Researcher: The target is single-stranded DNA-binding protein: MARGVNKVILIGNLGADPEVRYMSNGGAVCNVTLATSESWKDKNTGEQQERTEWHRVVFYRRLAEIVGEYLKKGSKIYVEGKLQTRKWQDKNGQDRYTTEIIANEMQMLDSRGGGGNFDSAPASRPEPVAEPAAMGAGAGEFDDDIPF

The starting design is a 93-residue minibinder: SKERRSLQRKIRELQRIVKKAEKKLKEGNRKKLRKHVFDLIGLLLRVQMMHPDKGITDEDLQELLDYFNAGNYKKALKKAKEMLKKVEEADAQ

Modelled complex:
């Protein structure tokens, strides 16, 4: 038997306010979008480069309720989960495949309620939301080469 | 319906962000324009996740993200507006 690893680890920012839905069996589900950025210096031109990747993350049951209650657009979180591909049909009857990250763990990484007012814990991070360079800068500086 | 009202709320939010983005484009405020385009991407992706039959394709999102990652926020905004129009038309049916 060949065993594999299906593990995803992300730190990123929510792209929109979470919305909790309930399945017919009563279980909660919350679909979020998570942005991760990296940056690096182009070896040929010396210019700072940046790339943002967007992830579809799904939370179920207790995690979904926690996400819906405590997170908002721009919230910074740590997520562990796995990739799962689901099949669906579009309006033309064609098979489509969507890969999502099914979260097993989540940790809030924002400072909250430090000042107790809107400017100390905004709905999104003050500087990085307008410029995801902070997230990308950290990633890019550690990756001279893209490891396989 | 509940689903339709949820979609319409997202459409109104998208429309509001587009107006803010257009204002910043006219002002030449590249930093704020980028912020609004970032917000549009996040919400458009969530619309696709929650309302997959409402016209946003993976190809649409990839093109939008390619413009954003290239720093071409004007073209990214134009693409986001085209995607919003598709969602509005699907909602009207």
């Amino acid at each position: 038997m060949a065993r594999g690893v299906n593990k995803v680890i992300l730190i990123g920012n929510l792209g929109a306010d979470p919305e909790v839905r309930y399945m017919s069996n009563g279980g909660a589900v919350c679909n979020v979008t998570l942005a991760t950025s990296e940056s690096w210096k182009d070896k040929n031109t010396g210019e700072q480069q940046e790339r943002t990747e967007w992830h579809r993350v799904v939370f179920y049951r207790r995690l979904a309720e926690i996400v819906g209650e405590y997170l908002k657009k721009g919230s910074k979180i740590y997520v562990e989960g796995k990739l799962q591909t689901r099949k669906w049909q579009d309006k033309n009857g064609q098979d489509r495949y969507t890969t999502e990250i099914i979260a097993n763990e989540m940790q809030m990484l924002d400072s909250r309620g430090g000042g107790g007012n809107f400017d100390s814990a905004p709905a999104s991070r003050p500087e990085p939301v307008a410029e995801p360079a902070a997230m990308g800068a950290g990633a890019g500086e550690f990756d001279d080469d893209i490891p396989f | 319906s509940k689903e339709r009202r949820s979609l319409q709320r997202k459409i109104r939010e998208l429309q509001r962000i587009v107006k803010k983005a257009e204002k910043k484009l006219k002002e030449g405020n590249r930093k704020k324009l980028r912020k609004h385009v970032f917000d549009l991407i996040g919400l458009l992706l969530r619309v696709q996740m929650m309302h997959p039959d409402k016209g946003i394709t993976d190809e649409d999102l990839q093109e939008l993200l390619d413009y954003f990652n290239a720093g071409n926020y004007k073209k990214a905004l134009k693409k986001a507006k085209e995607m919003l129009k598709k969602v509005e038309e699907a909602d009207a049916q």

Where does it sit on the target?

Modeller: Across a patch of strands and nearby loops. The binder's helix 2 lays F38, I41 and L45 against target W54, joined by L65 from helix 3. Binder Q48 and D58 engage target R56, while helix 1 reaches target E19. All structures and outcomes here are computed predictions, with no lab measurement behind them.

Researcher: Take the start as the reference. Is I41Q a predicted gain, loss or wash?

Modeller: A loss, so I41 stays. This helix 2 isoleucine rests against target W54. Glutamine may weaken that hydrophobic contact, but the mutant cannot be placed reliably on the target, so its contacts are unknown.

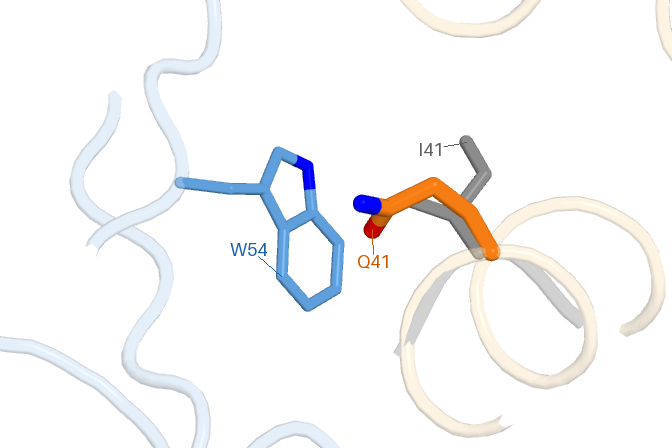
I41Q beside target W54, with the mutant laid onto the earlier pose, the old side chain gray, the new one orange and the target's residues blue. Dashes in these pictures mark polar contacts in a single prediction; some don't hold up in repeat predictions, and the text doesn't count them.

Researcher: Is D58P expected to disrupt association with the target?

Modeller: No, predicted association is essentially unaffected, and the reference keeps D58. In helix 3, the aspartate forms a salt bridge with target R56. Proline gives that up and leans on target R96, which may compensate.

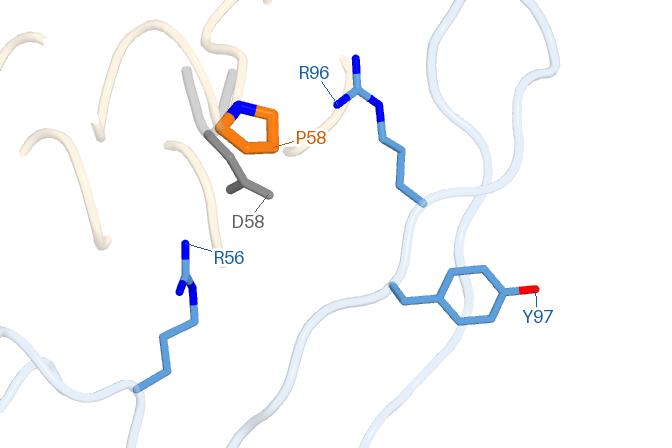
D58P with target R56, R96 and Y97.

Researcher: Is the N69M mutant a weaker or stronger partner?

Modeller: Far weaker, the prediction says, so the swap is dropped. N69, in helix 3, lies against target R51 and hydrogen-bonds to the backbone of target T52. The mutant has no dependable pose, but methionine lacks the amide, so losing that bond is a plausible cause.

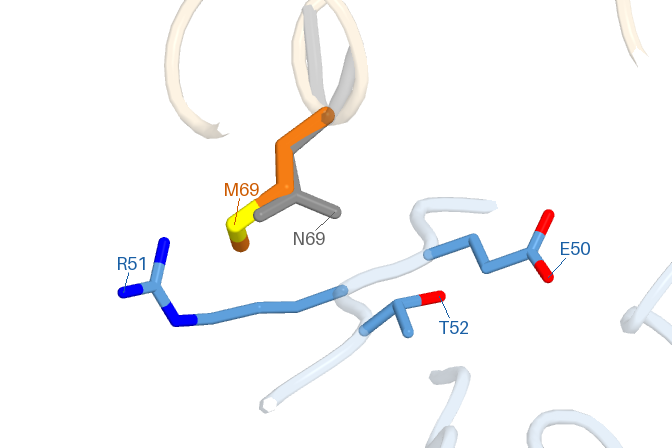
N69M laid onto the earlier pose, with target E50, R51 and T52.

Researcher: Where does L65F land relative to the reference?

Modeller: Far above it in predicted binding, and it becomes the reference. Both leucine and phenylalanine meet target W54 from helix 3. With the partner unchanged, the likely explanation is fit: a broad aromatic ring may cover the tryptophan better than a branched aliphatic chain.

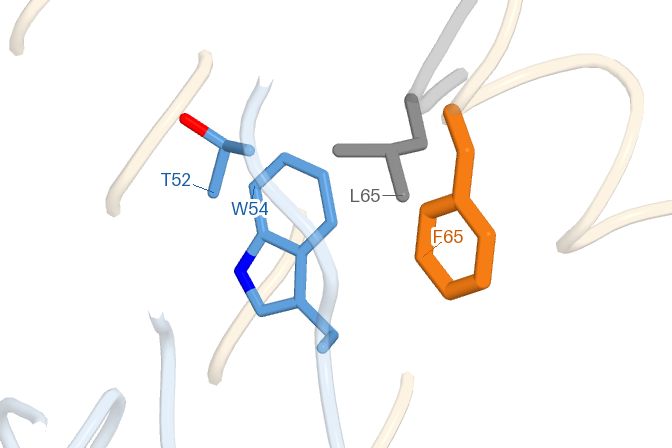
L65F with target T52 and W54.

Researcher: Tell me whether Q48W leaves modelled binding better or worse.

Modeller: Much worse, so Q48 stays. From helix 2, glutamine hydrogen-bonds to target R56. Tryptophan is far bulkier and has no side-chain oxygen to accept that bond. Either difference could matter, but the mutant's placement is too uncertain to say which.

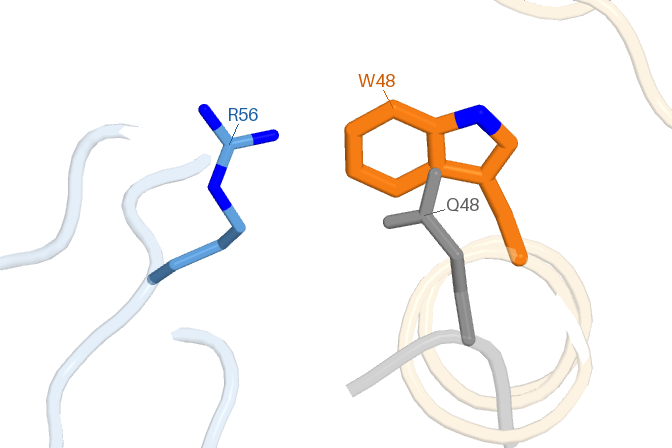
Q48W with target R56.

Researcher: Would M50I be expected to bind less well than the reference?

Modeller: No, about as well in the prediction, and M50 is retained. Here the helix 2 methionine touches target E19, whereas isoleucine settles against target R21 and N31. It looks like an even trade of packing partners.

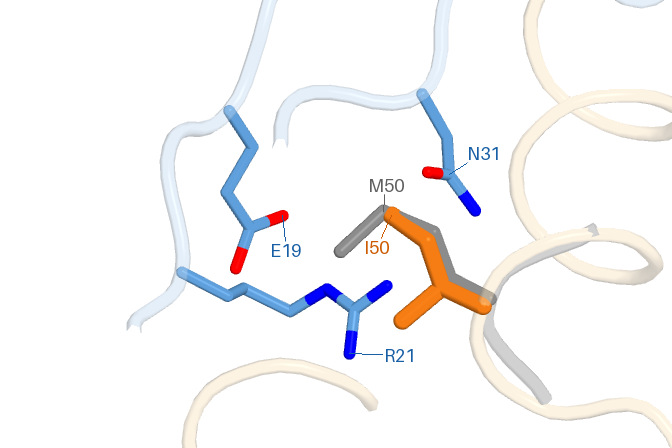
M50I with target E19, R21 and N31.

Researcher: Quick check on K35I: gain, loss or wash?

Modeller: A large predicted loss, so it is discarded. Neither lysine nor isoleucine holds a lasting target contact from this helix 2 position. Elsewhere, the salt bridge between binder R9 and target E19 disappears, but the contacts don't explain why, or why the drop is so steep.

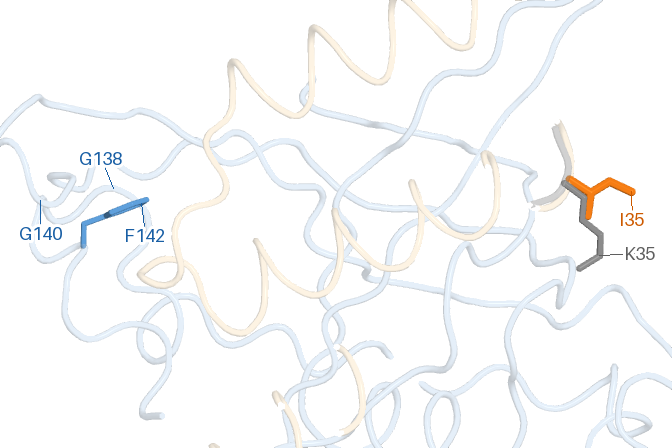
K35I with target G138, G140 and F142.

Researcher: Does I41Q, made on the reference carrying F65, disrupt association?

Modeller: No, it is predicted to promote it, and this mutant becomes the reference. Glutamine lies against target W54 as isoleucine does, and adds a hydrogen bond to it. Binder R46 also gains contact with target A16, while binder F68 loses contact with W54. The same swap hurts alongside L65, so its value appears to depend on position 65. Perhaps F65 seats the tryptophan well enough for the amide to find its partner.

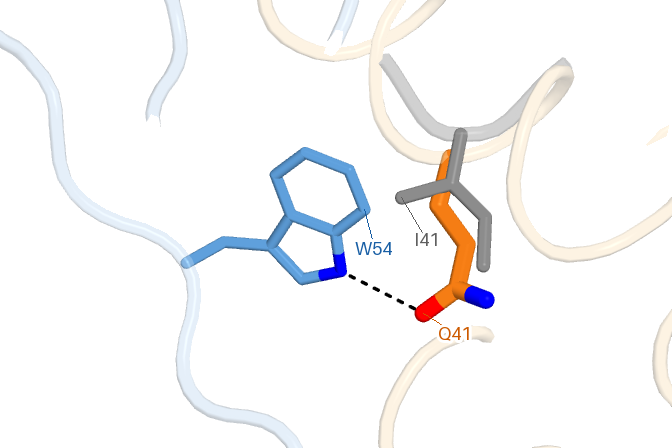
I41Q with target W54.

Researcher: Does F38K make a weaker or stronger partner?

Modeller: Apparently neither, as modelled, so the reference keeps F38. The helix 2 phenylalanine presses against target A35 and W54. Lysine only grazes those two, along with target S37 and T52. Giving up the ring costs surprisingly little, possibly because binder Q41, L45 and F65 already cover the tryptophan.

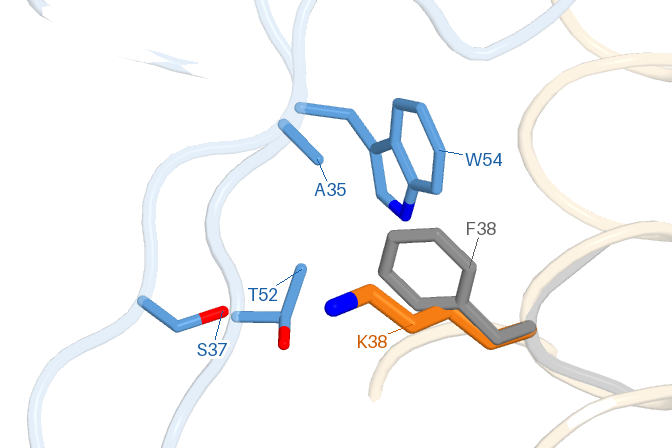
F38K with target A35, S37, T52 and W54, the old binder laid onto the new pose.

Researcher: Where does the R46L mutant stand against the reference?

Modeller: Above it in modelled binding, so L46 joins F65 and Q41 in the reference. The helix 2 arginine touches target A16 and hydrogen-bonds to the backbone of target D17, both in a loop. Leucine instead nestles against the target's strand residues N31 and T33. Compact packing there seems worth more than a bond made by a long, flexible side chain.

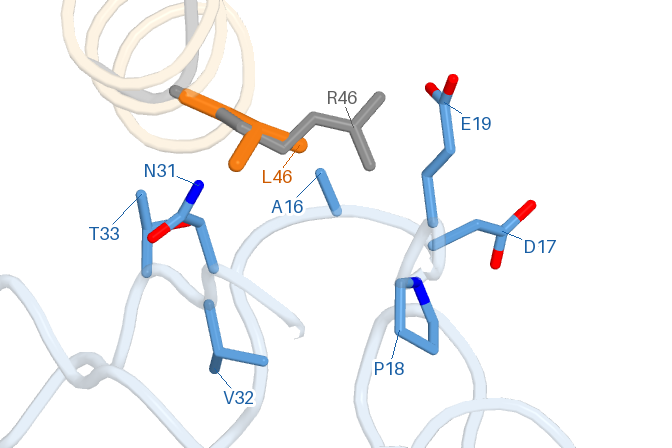
R46L with target A16, D17, P18, E19, N31, V32 and T33.

Researcher: Tell me whether K35R makes predicted binding better or worse.

Modeller: Neither; it looks about equal, and K35 stays. Like lysine, arginine finds no consistent partner on the target from this spot in helix 2. The swap preserves a long, positively charged side chain, which fits with so little changing.

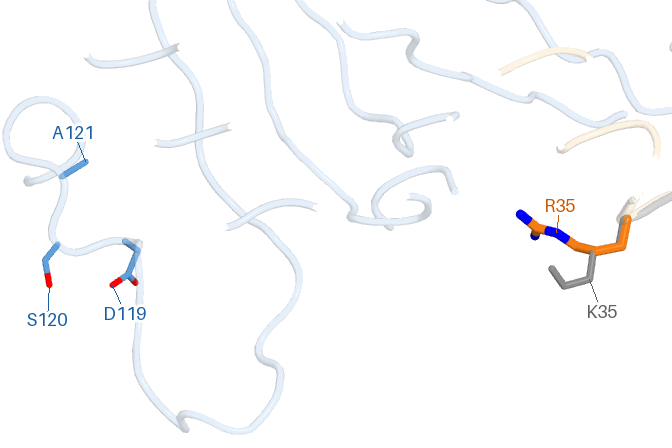
K35R with target D119, S120 and A121.

Researcher: Would the E3W mutant be predicted to bind less well?

Modeller: No, about as well, so E3 is retained. Near the beginning of helix 1, glutamate just brushes target R21, while tryptophan lies more fully against it. An aromatic ring can pair favorably with arginine, but this contact may be too exposed to add much.

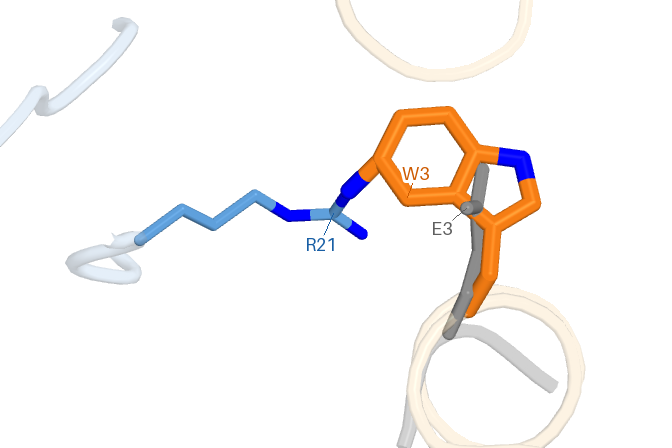
E3W with target R21.

Researcher: A sanity check on K35V: gain, loss or wash?

Modeller: A computed wash, and the lysine remains. Valine, too, makes no persistent target contact, so the positive charge appears dispensable in this reference. Valine is hydrophobic and beta-branched like isoleucine, so those traits alone can hardly account for the steep drop with K35I. That mutant lacks Q41 and L46, however, which makes the comparison indirect.

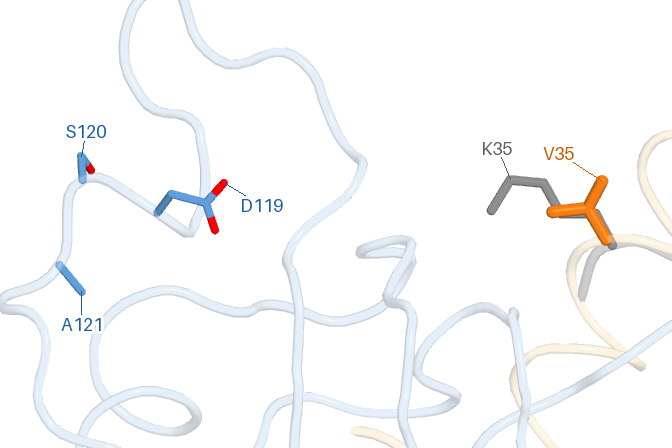
K35V with target D119, S120 and A121.

Researcher: Does R9K disrupt the binder's association with the target?

Modeller: No, modelled association is much the same, and R9 stays. The helix 1 arginine forms a salt bridge with target E19. Lysine keeps the charge but holds no stable contact, and the binder shifts on the target. That bridge seems not to be essential here, which is another reason to doubt that its loss alone explains K35I.

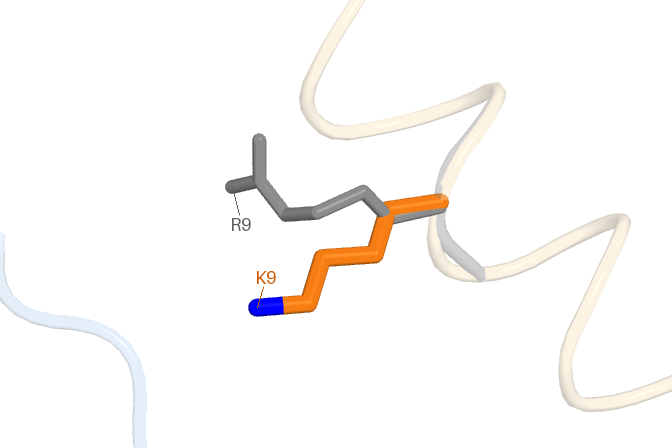
R9K with the old binder laid onto the new pose and no target residue near enough to draw.

Researcher: Is the M50S mutant a weaker or stronger partner?

Modeller: Neither, by the prediction, so the reference is unchanged. In this reference, methionine lies against target E19, R21 and N31, with a backbone hydrogen bond to R21. The much smaller serine hydrogen-bonds to target N31 instead, and binder E13 gains a salt bridge with target K73. Those polar contacts may offset the lost packing.

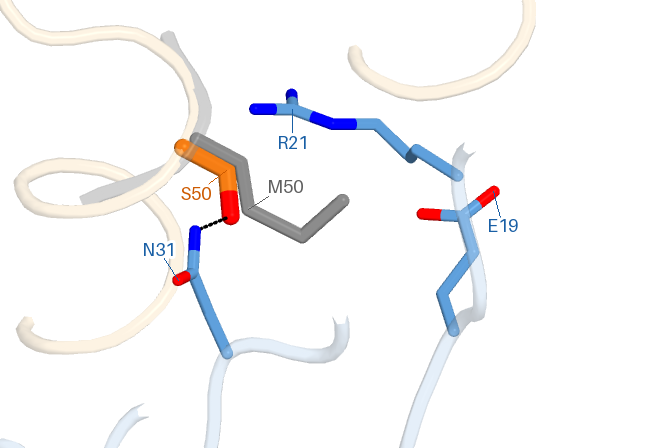
M50S with target E19, R21 and N31.

Researcher: Which design ranks highest overall?

Modeller: The one carrying I41Q, R46L and L65F. It is predicted to bind far better than the start, and its interface is modelled with confidence. Its sequence is: SKERRSLQRKIRELQRIVKKAEKKLKEGNRKKLRKHVFDLQGLLLLVQMMHPDKGITDEDLQELFDYFNAGNYKKALKKAKEMLKKVEEADAQ

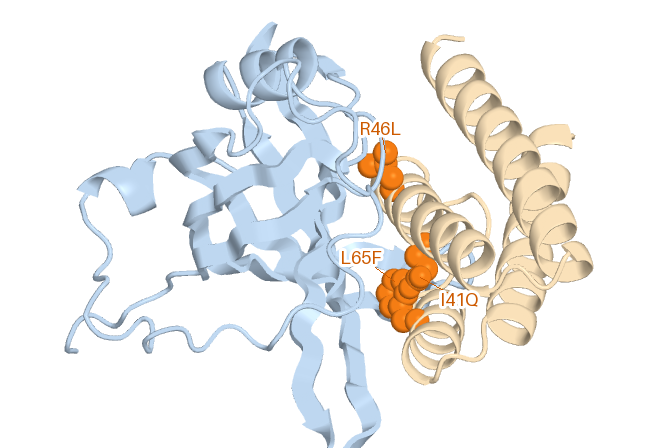
The whole final complex, with the target pale blue, the binder pale orange and the side chains that differ from the start as orange spheres.

Researcher: So what does this target want from a binder?

Modeller: The predictions favor a close fit around target W54: an aromatic ring at binder position 65 and, with that ring present, a hydrogen-bonding glutamine at 41. At 46 they prefer leucine, against target N31 and T33, over arginine. They also favor keeping the amides of Q48 and N69, which bond to target R56 and the T52 backbone. Binder L45 and M49 add packing along the strands, though no swap probes them.

There is more freedom at binder positions 3, 9, 38, 50 and 58, where the individual swaps change contacts with little predicted effect. The choices to avoid are tryptophan at 48, methionine at 69, and glutamine at 41 while 65 is still leucine. Isoleucine at 35 also warrants caution, although arginine and valine are tolerated there in the design carrying Q41 and L46.